# Designing a minibinder against an IPExxxVDY family protein

The target was a bacterial IPExxxVDY family protein.

Target sequence: MQWLDEDFADACDFELLGLSSHLPPHRLAWELNQHLEWRLEFFKVLEIQQRKGHSEHTVYRYEDASSHGSQTWYVIENKAPNGMVARFKGGAEMDYLVQAMDETGAAVEAIGRIRPMRGINYILQLDPLESGAIEHLALMDIIPEAED

Starting binder sequence: MIIGRQLILRFRVDGVPVTTADELTAEVDAAGEVDFDDLFDQREAVLDERAAVADGPLAVRLERQTETDNPELLEFVEQMRNIRYRR

Predicted complex (target, then binder):
Amino acid sequence: MQWLDEDFADACDFELLGLSSHLPPHRLAWELNQHLEWRLEFFKVLEIQQRKGHSEHTVYRYEDASSHGSQTWYVIENKAPNGMVARFKGGAEMDYLVQAMDETGAAVEAIGRIRPMRGINYILQLDPLESGAIEHLALMDIIPEAED
Amino acid sequence: MIIGRQLILRFRVDGVPVTTADELTAEVDAAGEVDFDDLFDQREAVLDERAAVADGPLAVRLERQTETDNPELLEFVEQMRNIRYRR
């Protein structure tokens, strides 16, 4: 019995963007909200077990319940002192990940809207299968039992 | 309308009691415009020192505010009510 790449492909029912920006998470969320008319809100701190302890990554969430049905977005702080959420081959290190749940093409369309924003150095589409972080990204909507 | 309106916001950082250094002052000009870059710069200047020694993102929660009927400031307040900060 062997694990199939199809199991990971089923888990990647989302689109992923990498975003380079020096803005802190709350300011980036504000800029995205103003420019895109989103309402990103603090969602959770994603904790990842790293070799040298835990890393903590801020996640913002927006659920767009517009005419296309529900579209959920996450803006994920990729870098922390103790490690990263996603590391891509070729050494690309993104400050933020933008995750669009569902493969609707919404993420690709958003690139053109985000790229000209102040404080964005660059943005590109990423392959989730190359992230090394599918177990975290596929379960992004789950909050551990947390207080308000 | 009126020239110069101030909104004062006080935030609590990781449960630490609020001081005057933790306040933001937002001014509204005669056209009703707010300089949000200044608001972020004020807050980041204070938060960066605390963030430099923190293990993870700082929890920053709105504790008190003065009143405003400016729609952009109301939206800013709602979005900044509960954030996490890391430089």

Every structure and outcome here was computed, and none was tested in the laboratory.

## The binder's periphery and the Pro57 loop

Trial 1 swapped Ile2→Thr and Phe11→Leu in the binder, and the variant ranked far lower than the starting design. Neither position, one in a loop and one in strand 1, touched the target consistently before or after. Binder Glu44 and Tyr85 both lost their packing against target Pro24, suggesting an indirect effect.

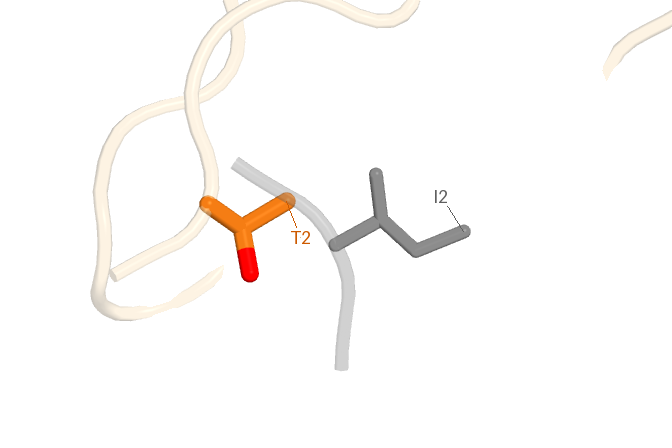
Ile2→Thr, with the old binder laid onto the new pose and no target residue near enough to draw; close-ups show old side chains in gray, new ones in orange and target residues in blue. Only one of the repeated predictions is pictured each time, with dashes for its possible hydrogen bonds; the discussion ignores those that don't recur across predictions.

Trial 2 paired Asp14→Asn with Pro57→Leu and was predicted to bind much worse. Both sites lay in binder loops, where Pro57 had rested against target Val45 and Asp14 had no lasting contact. The variant could not be placed reliably on the target, leaving the cause unclear.

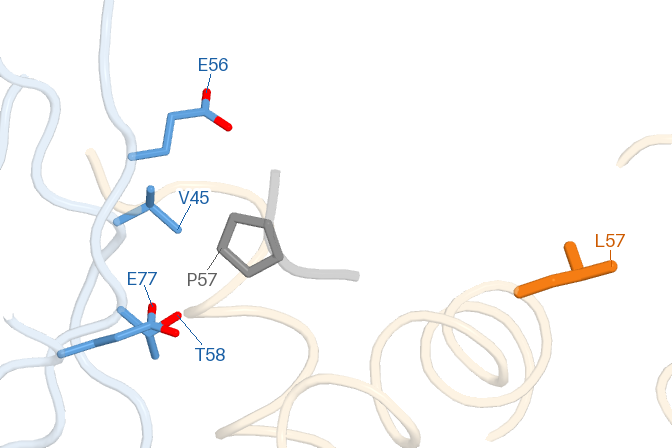
Pro57→Leu overlaid on the earlier pose, beside target Val45, Glu56, Thr58 and Glu77.

In trial 3, Phe40→Lys, Glu75→Leu and Tyr85→Gln were predicted to destabilize the complex severely. No dependable pose emerged. Phe40, in binder helix 1, had packed against target His26, Arg27 and Trp30, while Tyr85 had covered target Pro24 and His26. Glu75 had formed a salt bridge with target Arg39. Removing two aromatic rings and placing a positive lysine near that Arg27 were plausible liabilities.

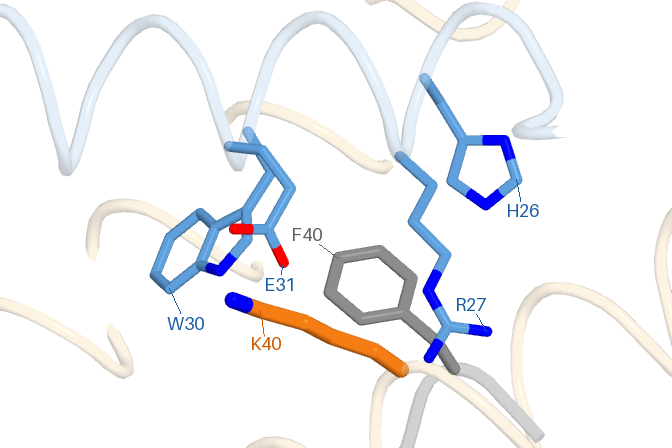
Phe40→Lys overlaid on the earlier pose, near target His26, Arg27, Trp30 and Glu31.

Trial 4 combined Glu23→Pro, Pro57→Leu and Glu78→Arg, and ranked far lower. Binder Glu23 had made no regular contact, and Glu78, in helix 2, had only grazed target Arg39. With the variant's position uncertain, no contact could explain the drop.

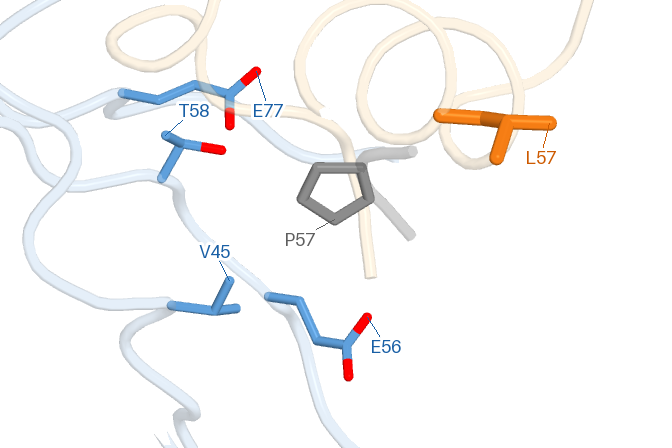
Pro57→Leu from this variant, laid onto the earlier pose near target Val45, Glu56 and Thr58.

## The target helix bearing His26, Arg27 and Trp30

Trial 5 introduced Asp41→Glu, Glu72→Ser and Ile83→Val, which together were expected to hurt. Binder Asp41, in helix 1, had formed a salt bridge with target Arg27. Glutamate kept the charge but lost the bridge, perhaps because its length suited the geometry less well. Val83 still packed against target His26, and position 72 still brushed target Trp30. Elsewhere, binder Met80 and Tyr85 lost contact with target Trp30 and Pro24, respectively.

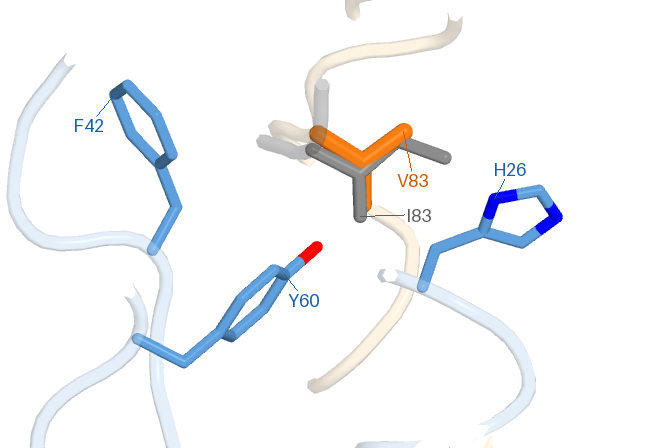
Ile83→Val beside target His26, Phe42 and Tyr60.

Trial 6 brought together Ile2→Thr and Pro57→Leu and was predicted to bind far worse. Of the two original residues, only Pro57 had consistently touched the target, at Val45. No credible pose was found, so the swaps' effects could not be told apart.

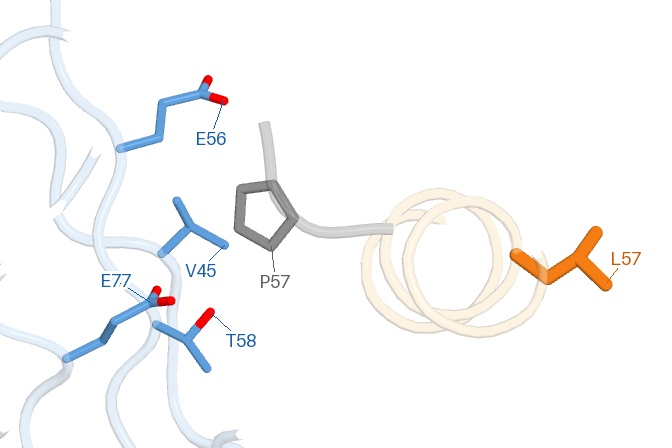
Pro57→Leu superimposed on the earlier pose, with target Val45, Glu56, Thr58 and Glu77.

The swaps in trial 7 were Phe76→Met, Ile83→Val and Arg87→Gln, and they were expected to hurt badly. Binder Phe76, in helix 2, had lain against target Trp30, and Ile83, in strand 4, against target His26. Arg87 had no regular partner. The pose became uncertain, possibly because flexible methionine replaced a flat ring poorly.

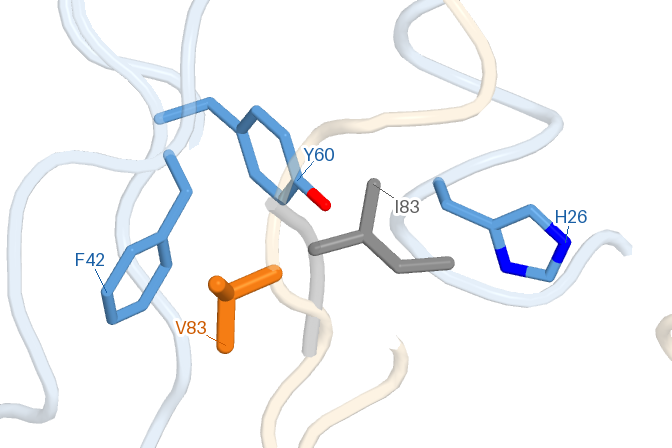
Ile83→Val overlaid on the earlier pose, near target His26, Phe42 and Tyr60.

Trial 8, with Glu75→Asp and Phe76→Met, ranked far lower. The swaps shortened the acid that had reached target Arg39 and removed a ring from target Trp30. Again there was no trustworthy pose. The shared methionine cast suspicion on the loss of Phe76, without isolating it.

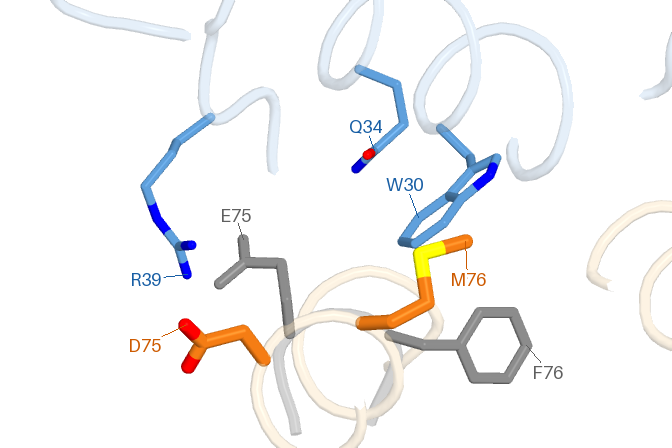
Glu75→Asp and Phe76→Met overlaid on the earlier pose, near target Trp30, Gln34 and Arg39.

Trial 9 made Glu23→Pro and Arg43→Met and was predicted to bind better, becoming the best design so far. Pro23 made no consistent contact, and Met43, in helix 1, only skimmed target His26, where Arg43 had had no stable partner. Such sparse contacts hardly explained the gain. Proline may have stiffened its loop, or losing a positive charge may have eased the approach to the target face bearing Arg27. Both swaps were carried forward.

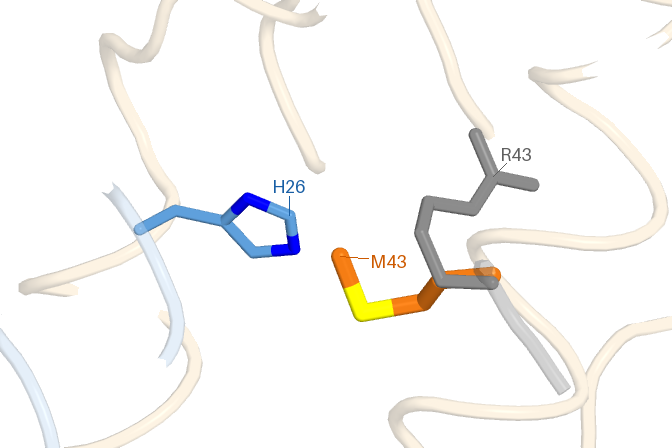
Arg43→Met beside target His26.

## Binder helix 2, strand 4 and their neighbors

In trial 10, Glu75→Arg and Arg86→Lys were predicted to destabilize the complex relative to the new best design. Glu75 by then only brushed target Trp30, and its replacement hydrogen-bonded to target Gln34. Binder Lys86 kept the salt bridge to target Glu77 but lost the hydrogen bond to the target's Glu56 backbone and the packing on its Pro81. Arginine's broad guanidinium group can serve more partners than lysine's amine, which may have mattered. Binder Asp37 also lost its bridge to target Arg27, although Glu44 gained contact with target His26.

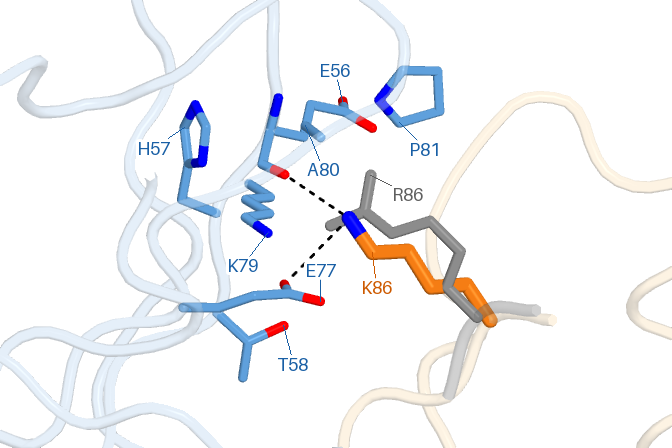
Arg86→Lys among target Glu56, Glu77, Ala80 and Pro81.

Trial 11 tested Phe40→Met, Glu44→Gly and Ile83→Lys, and ranked far lower, with no reliable pose. The swaps removed the ring spanning target His26, Arg27 and Trp30, deleted an acid paired with Arg27, and put a charge where isoleucine had met His26. Glycine may also have weakened binder helix 1.

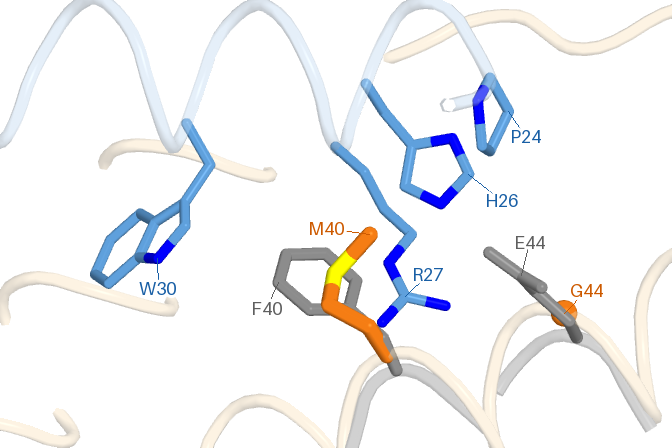
Phe40→Met and Glu44→Gly overlaid on the earlier pose, near target Pro24, His26, Arg27 and Trp30.

Trial 12 combined Glu44→Asn, Val53→Glu and Gln79→Phe and ranked about level, so none was kept. Binder Gln79 had packed against target Trp30 and Asn33, hydrogen-bonding to the latter. Phenylalanine gave up Asn33 but contacted target His26, Ala29, Trp30 and Tyr60. Binder Arg84 gained contacts with target Thr58 and Tyr60, while position 53 stayed uninvolved. However, binder positions 41 and 44 both lost their bridges to target Arg27, so added packing may have offset lost charge pairing.

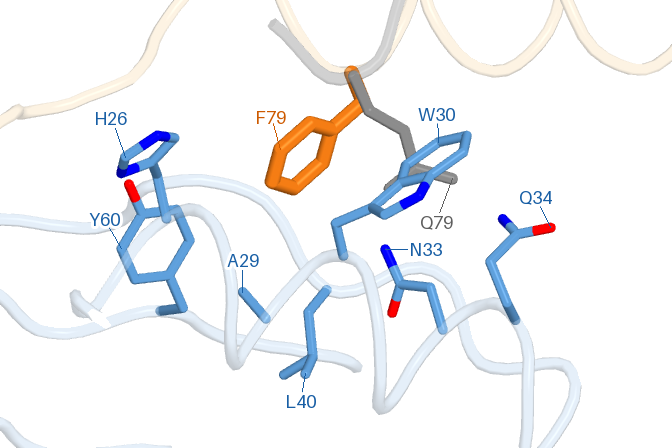
Gln79→Phe among target His26, Ala29, Trp30, Asn33 and Tyr60.

Trial 13 introduced Glu75→Val, Gln79→Ala and Arg84→Asn and was predicted to bind much worse. Val75 and Ala79 both packed against target Trp30, but alanine could not hydrogen-bond to target Asn33. Asn84 retained arginine's contacts with target Phe42 and Val45 and added a hydrogen bond to Thr58. Binder Glu78 came near target Glu41, a likely repulsion. These mixed changes only partly explained so large a drop.

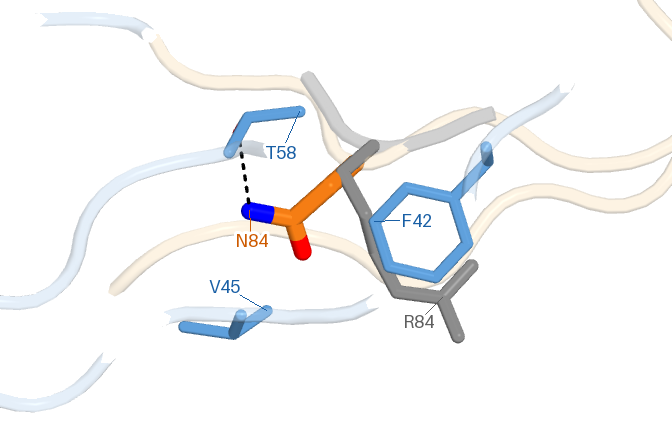
Arg84→Asn beside target Phe42, Val45 and Thr58.

In trial 14, Phe11→Leu, Pro57→Leu and Glu78→Arg were predicted to stabilize the complex, and all three entered the best design so far. Binder Pro57 had been touching only target Glu56, whereas the larger leucine spanned Val45, Glu56 and Thr58. Position 78 went from no steady contact to a salt bridge with target Glu41, also packing against target Arg39 despite their like charges. Leu11 made no lasting contact. Binder Glu44 gained a hydrogen bond to target His26, and Arg84 reached target Thr58.

Each swap had appeared earlier in a much lower-ranked variant. Indeed, this design differed from trial 4 only by Leu11 and Met43, so the value of the new contacts apparently depended on the rest of the binder.

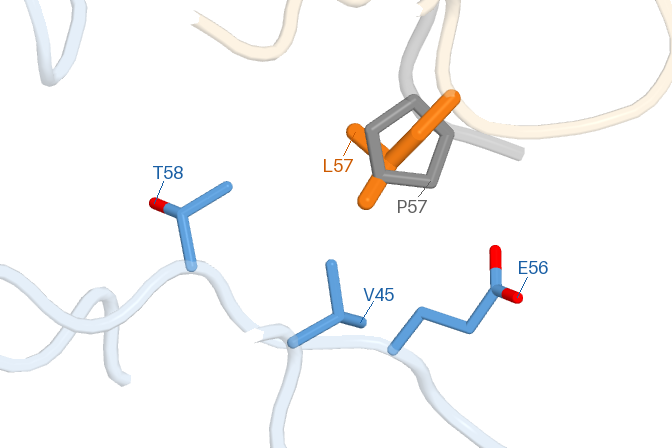
Pro57→Leu against target Val45, Glu56 and Thr58.

Trial 15 made Phe76→Leu, Arg78→Ile and Arg84→Ala, which were expected to hurt greatly. Leu76 still met target Trp30, but Ile78 lost the contacts with target Arg39 and Glu41, and Ala84 those with Phe42, Val45 and Thr58. The binder shifted, and its Gln79 left target Trp30 and Asn33. The two long arginines may have helped hold the orientation.

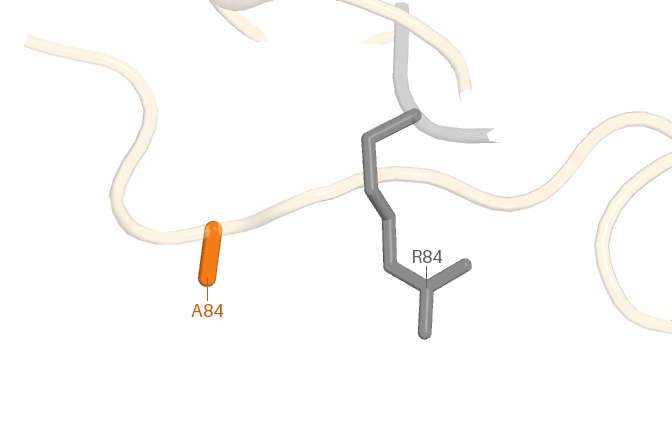
Arg84→Ala, with the old binder laid onto the new pose and no target residue within drawing range.

## Binder helix 1 and the edges of the interface

Trial 16 joined Phe40→Gln, Met80→Leu and Arg86→Tyr and ranked far lower. Its placement was unresolved. Binder Phe40 and Met80 had both packed against target His26, and Arg86 had engaged target Glu56, Glu77, Ala80 and Pro81. Glutamine offered no aromatic face and tyrosine no positive charge, so two separate patches probably suffered.

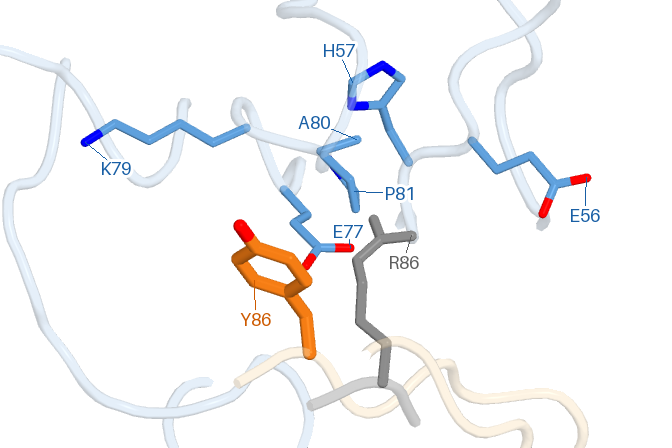
Arg86→Tyr near target Glu56, Glu77, Ala80 and Pro81.

With Phe40→Val, Arg78→Gln and Ile83→Ser, trial 17 was predicted to bind far worse. Val40 kept target Arg27 and Trp30 but no longer reached His26, which Ser83 merely grazed. Gln78 replaced the salt bridge to target Glu41 with a hydrogen bond. Binder Asp37 also lost its bridge to target Arg27. Poorer coverage of His26 and weaker charge pairing probably outweighed the packing gained by binder Met80 and Asn82.

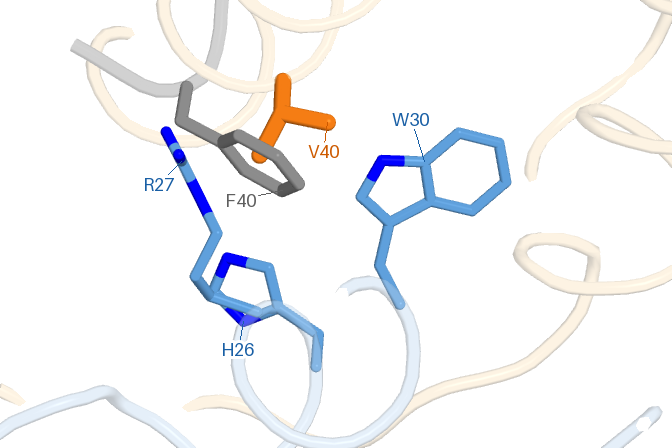
Phe40→Val beside target His26, Arg27 and Trp30.

In trial 18, Asp37→Tyr and Arg84→Trp were predicted to destabilize the complex strongly. Binder Asp37 had bridged target Arg27 and Arg118, despite lying near the like-charged Glu31. Tyrosine packed against target Trp30 and Glu31 instead. The pose moved, with Trp84 meeting target His26 rather than Phe42, Val45 and Thr58, and binder Leu57 leaving the latter two. New contacts, including a backbone hydrogen bond from binder Asn82 to target Phe42, apparently did not compensate.

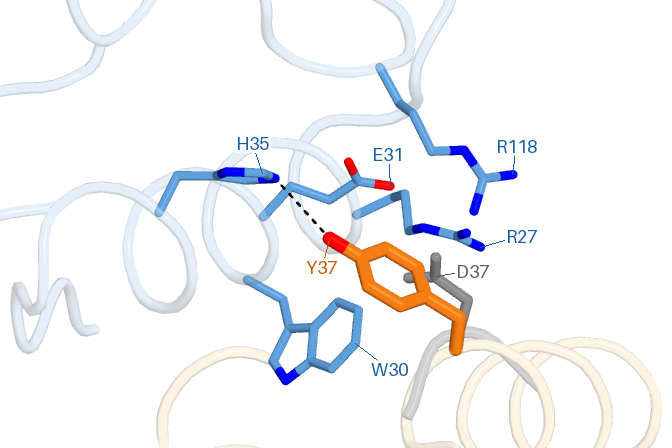
Asp37→Tyr, with the old binder laid onto the new pose, near target Arg27, Trp30, Glu31 and Arg118.

Trial 19 tried Leu57→Phe and Glu72→Pro, was predicted to bind about equally well, and was not adopted. Phe57 covered the same target Val45, Glu56 and Thr58, while binder Arg84 lost Val45 and Thr58. Pro72 gave up glutamate's hydrogen bond to target Gln34 and only brushed Trp30, suggesting that this bond was not essential.

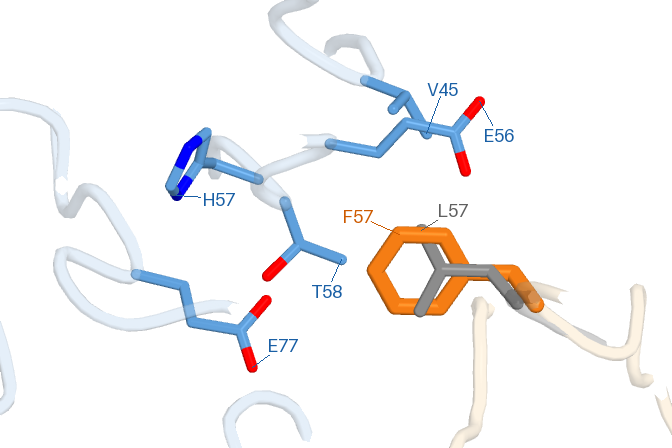
Leu57→Phe beside target Val45, Glu56 and Thr58.

## What the target wanted from a binder

The best design overall came from trial 14 and carried Phe11→Leu, Glu23→Pro, Arg43→Met, Pro57→Leu and Glu78→Arg. It ranked far higher than the start, with a confidently modelled interface.

Final binder sequence: MIIGRQLILRLRVDGVPVTTADPLTAEVDAAGEVDFDDLFDQMEAVLDERAAVADGLLAVRLERQTETDNPELLEFVRQMRNIRYRR

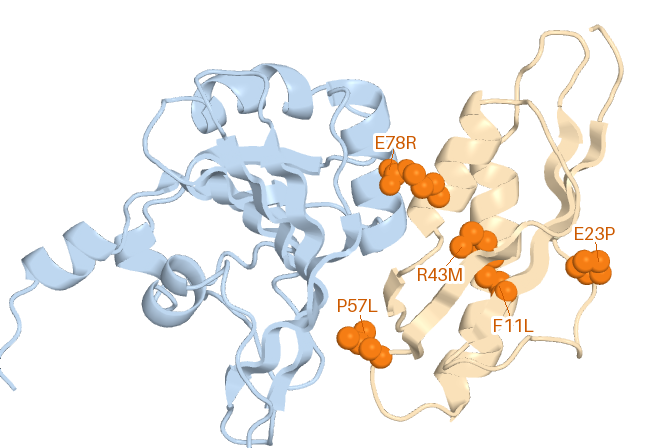
The final complex, with the target in pale blue, the binder in pale orange and side chains differing from the start as orange spheres.

Because swaps always came in groups, the lessons for single positions remained inferences. The predictions favored aromatic and hydrophobic cover for the target's helix: binder Phe36, Phe40 and Phe76 on Trp30, and Phe40, Met80, Ile83 and Tyr85 on His26. Binder Gln79 added a hydrogen bond to target Asn33, though phenylalanine there appeared tolerable.

Around this core, they favored complementary charges. Binder Asp37, Asp41 and Glu44 paired with target Arg27, and Asp37 also with Arg118. Binder Arg78 and Arg86 paired with target Glu41 and Glu77, respectively. Along the target's strands, they favored the long Arg84 over Phe42, Val45 and Thr58, with leucine or phenylalanine at binder position 57, although leucine ranked well only alongside Leu11, Pro23, Met43 and Arg78.

The predictions argued against losing the rings at binder positions 40 and 76, shrinking or charging Ile83, stripping acids from around target Arg27 without compensation, and replacing binder Arg78, Arg84 or Arg86 in the final design.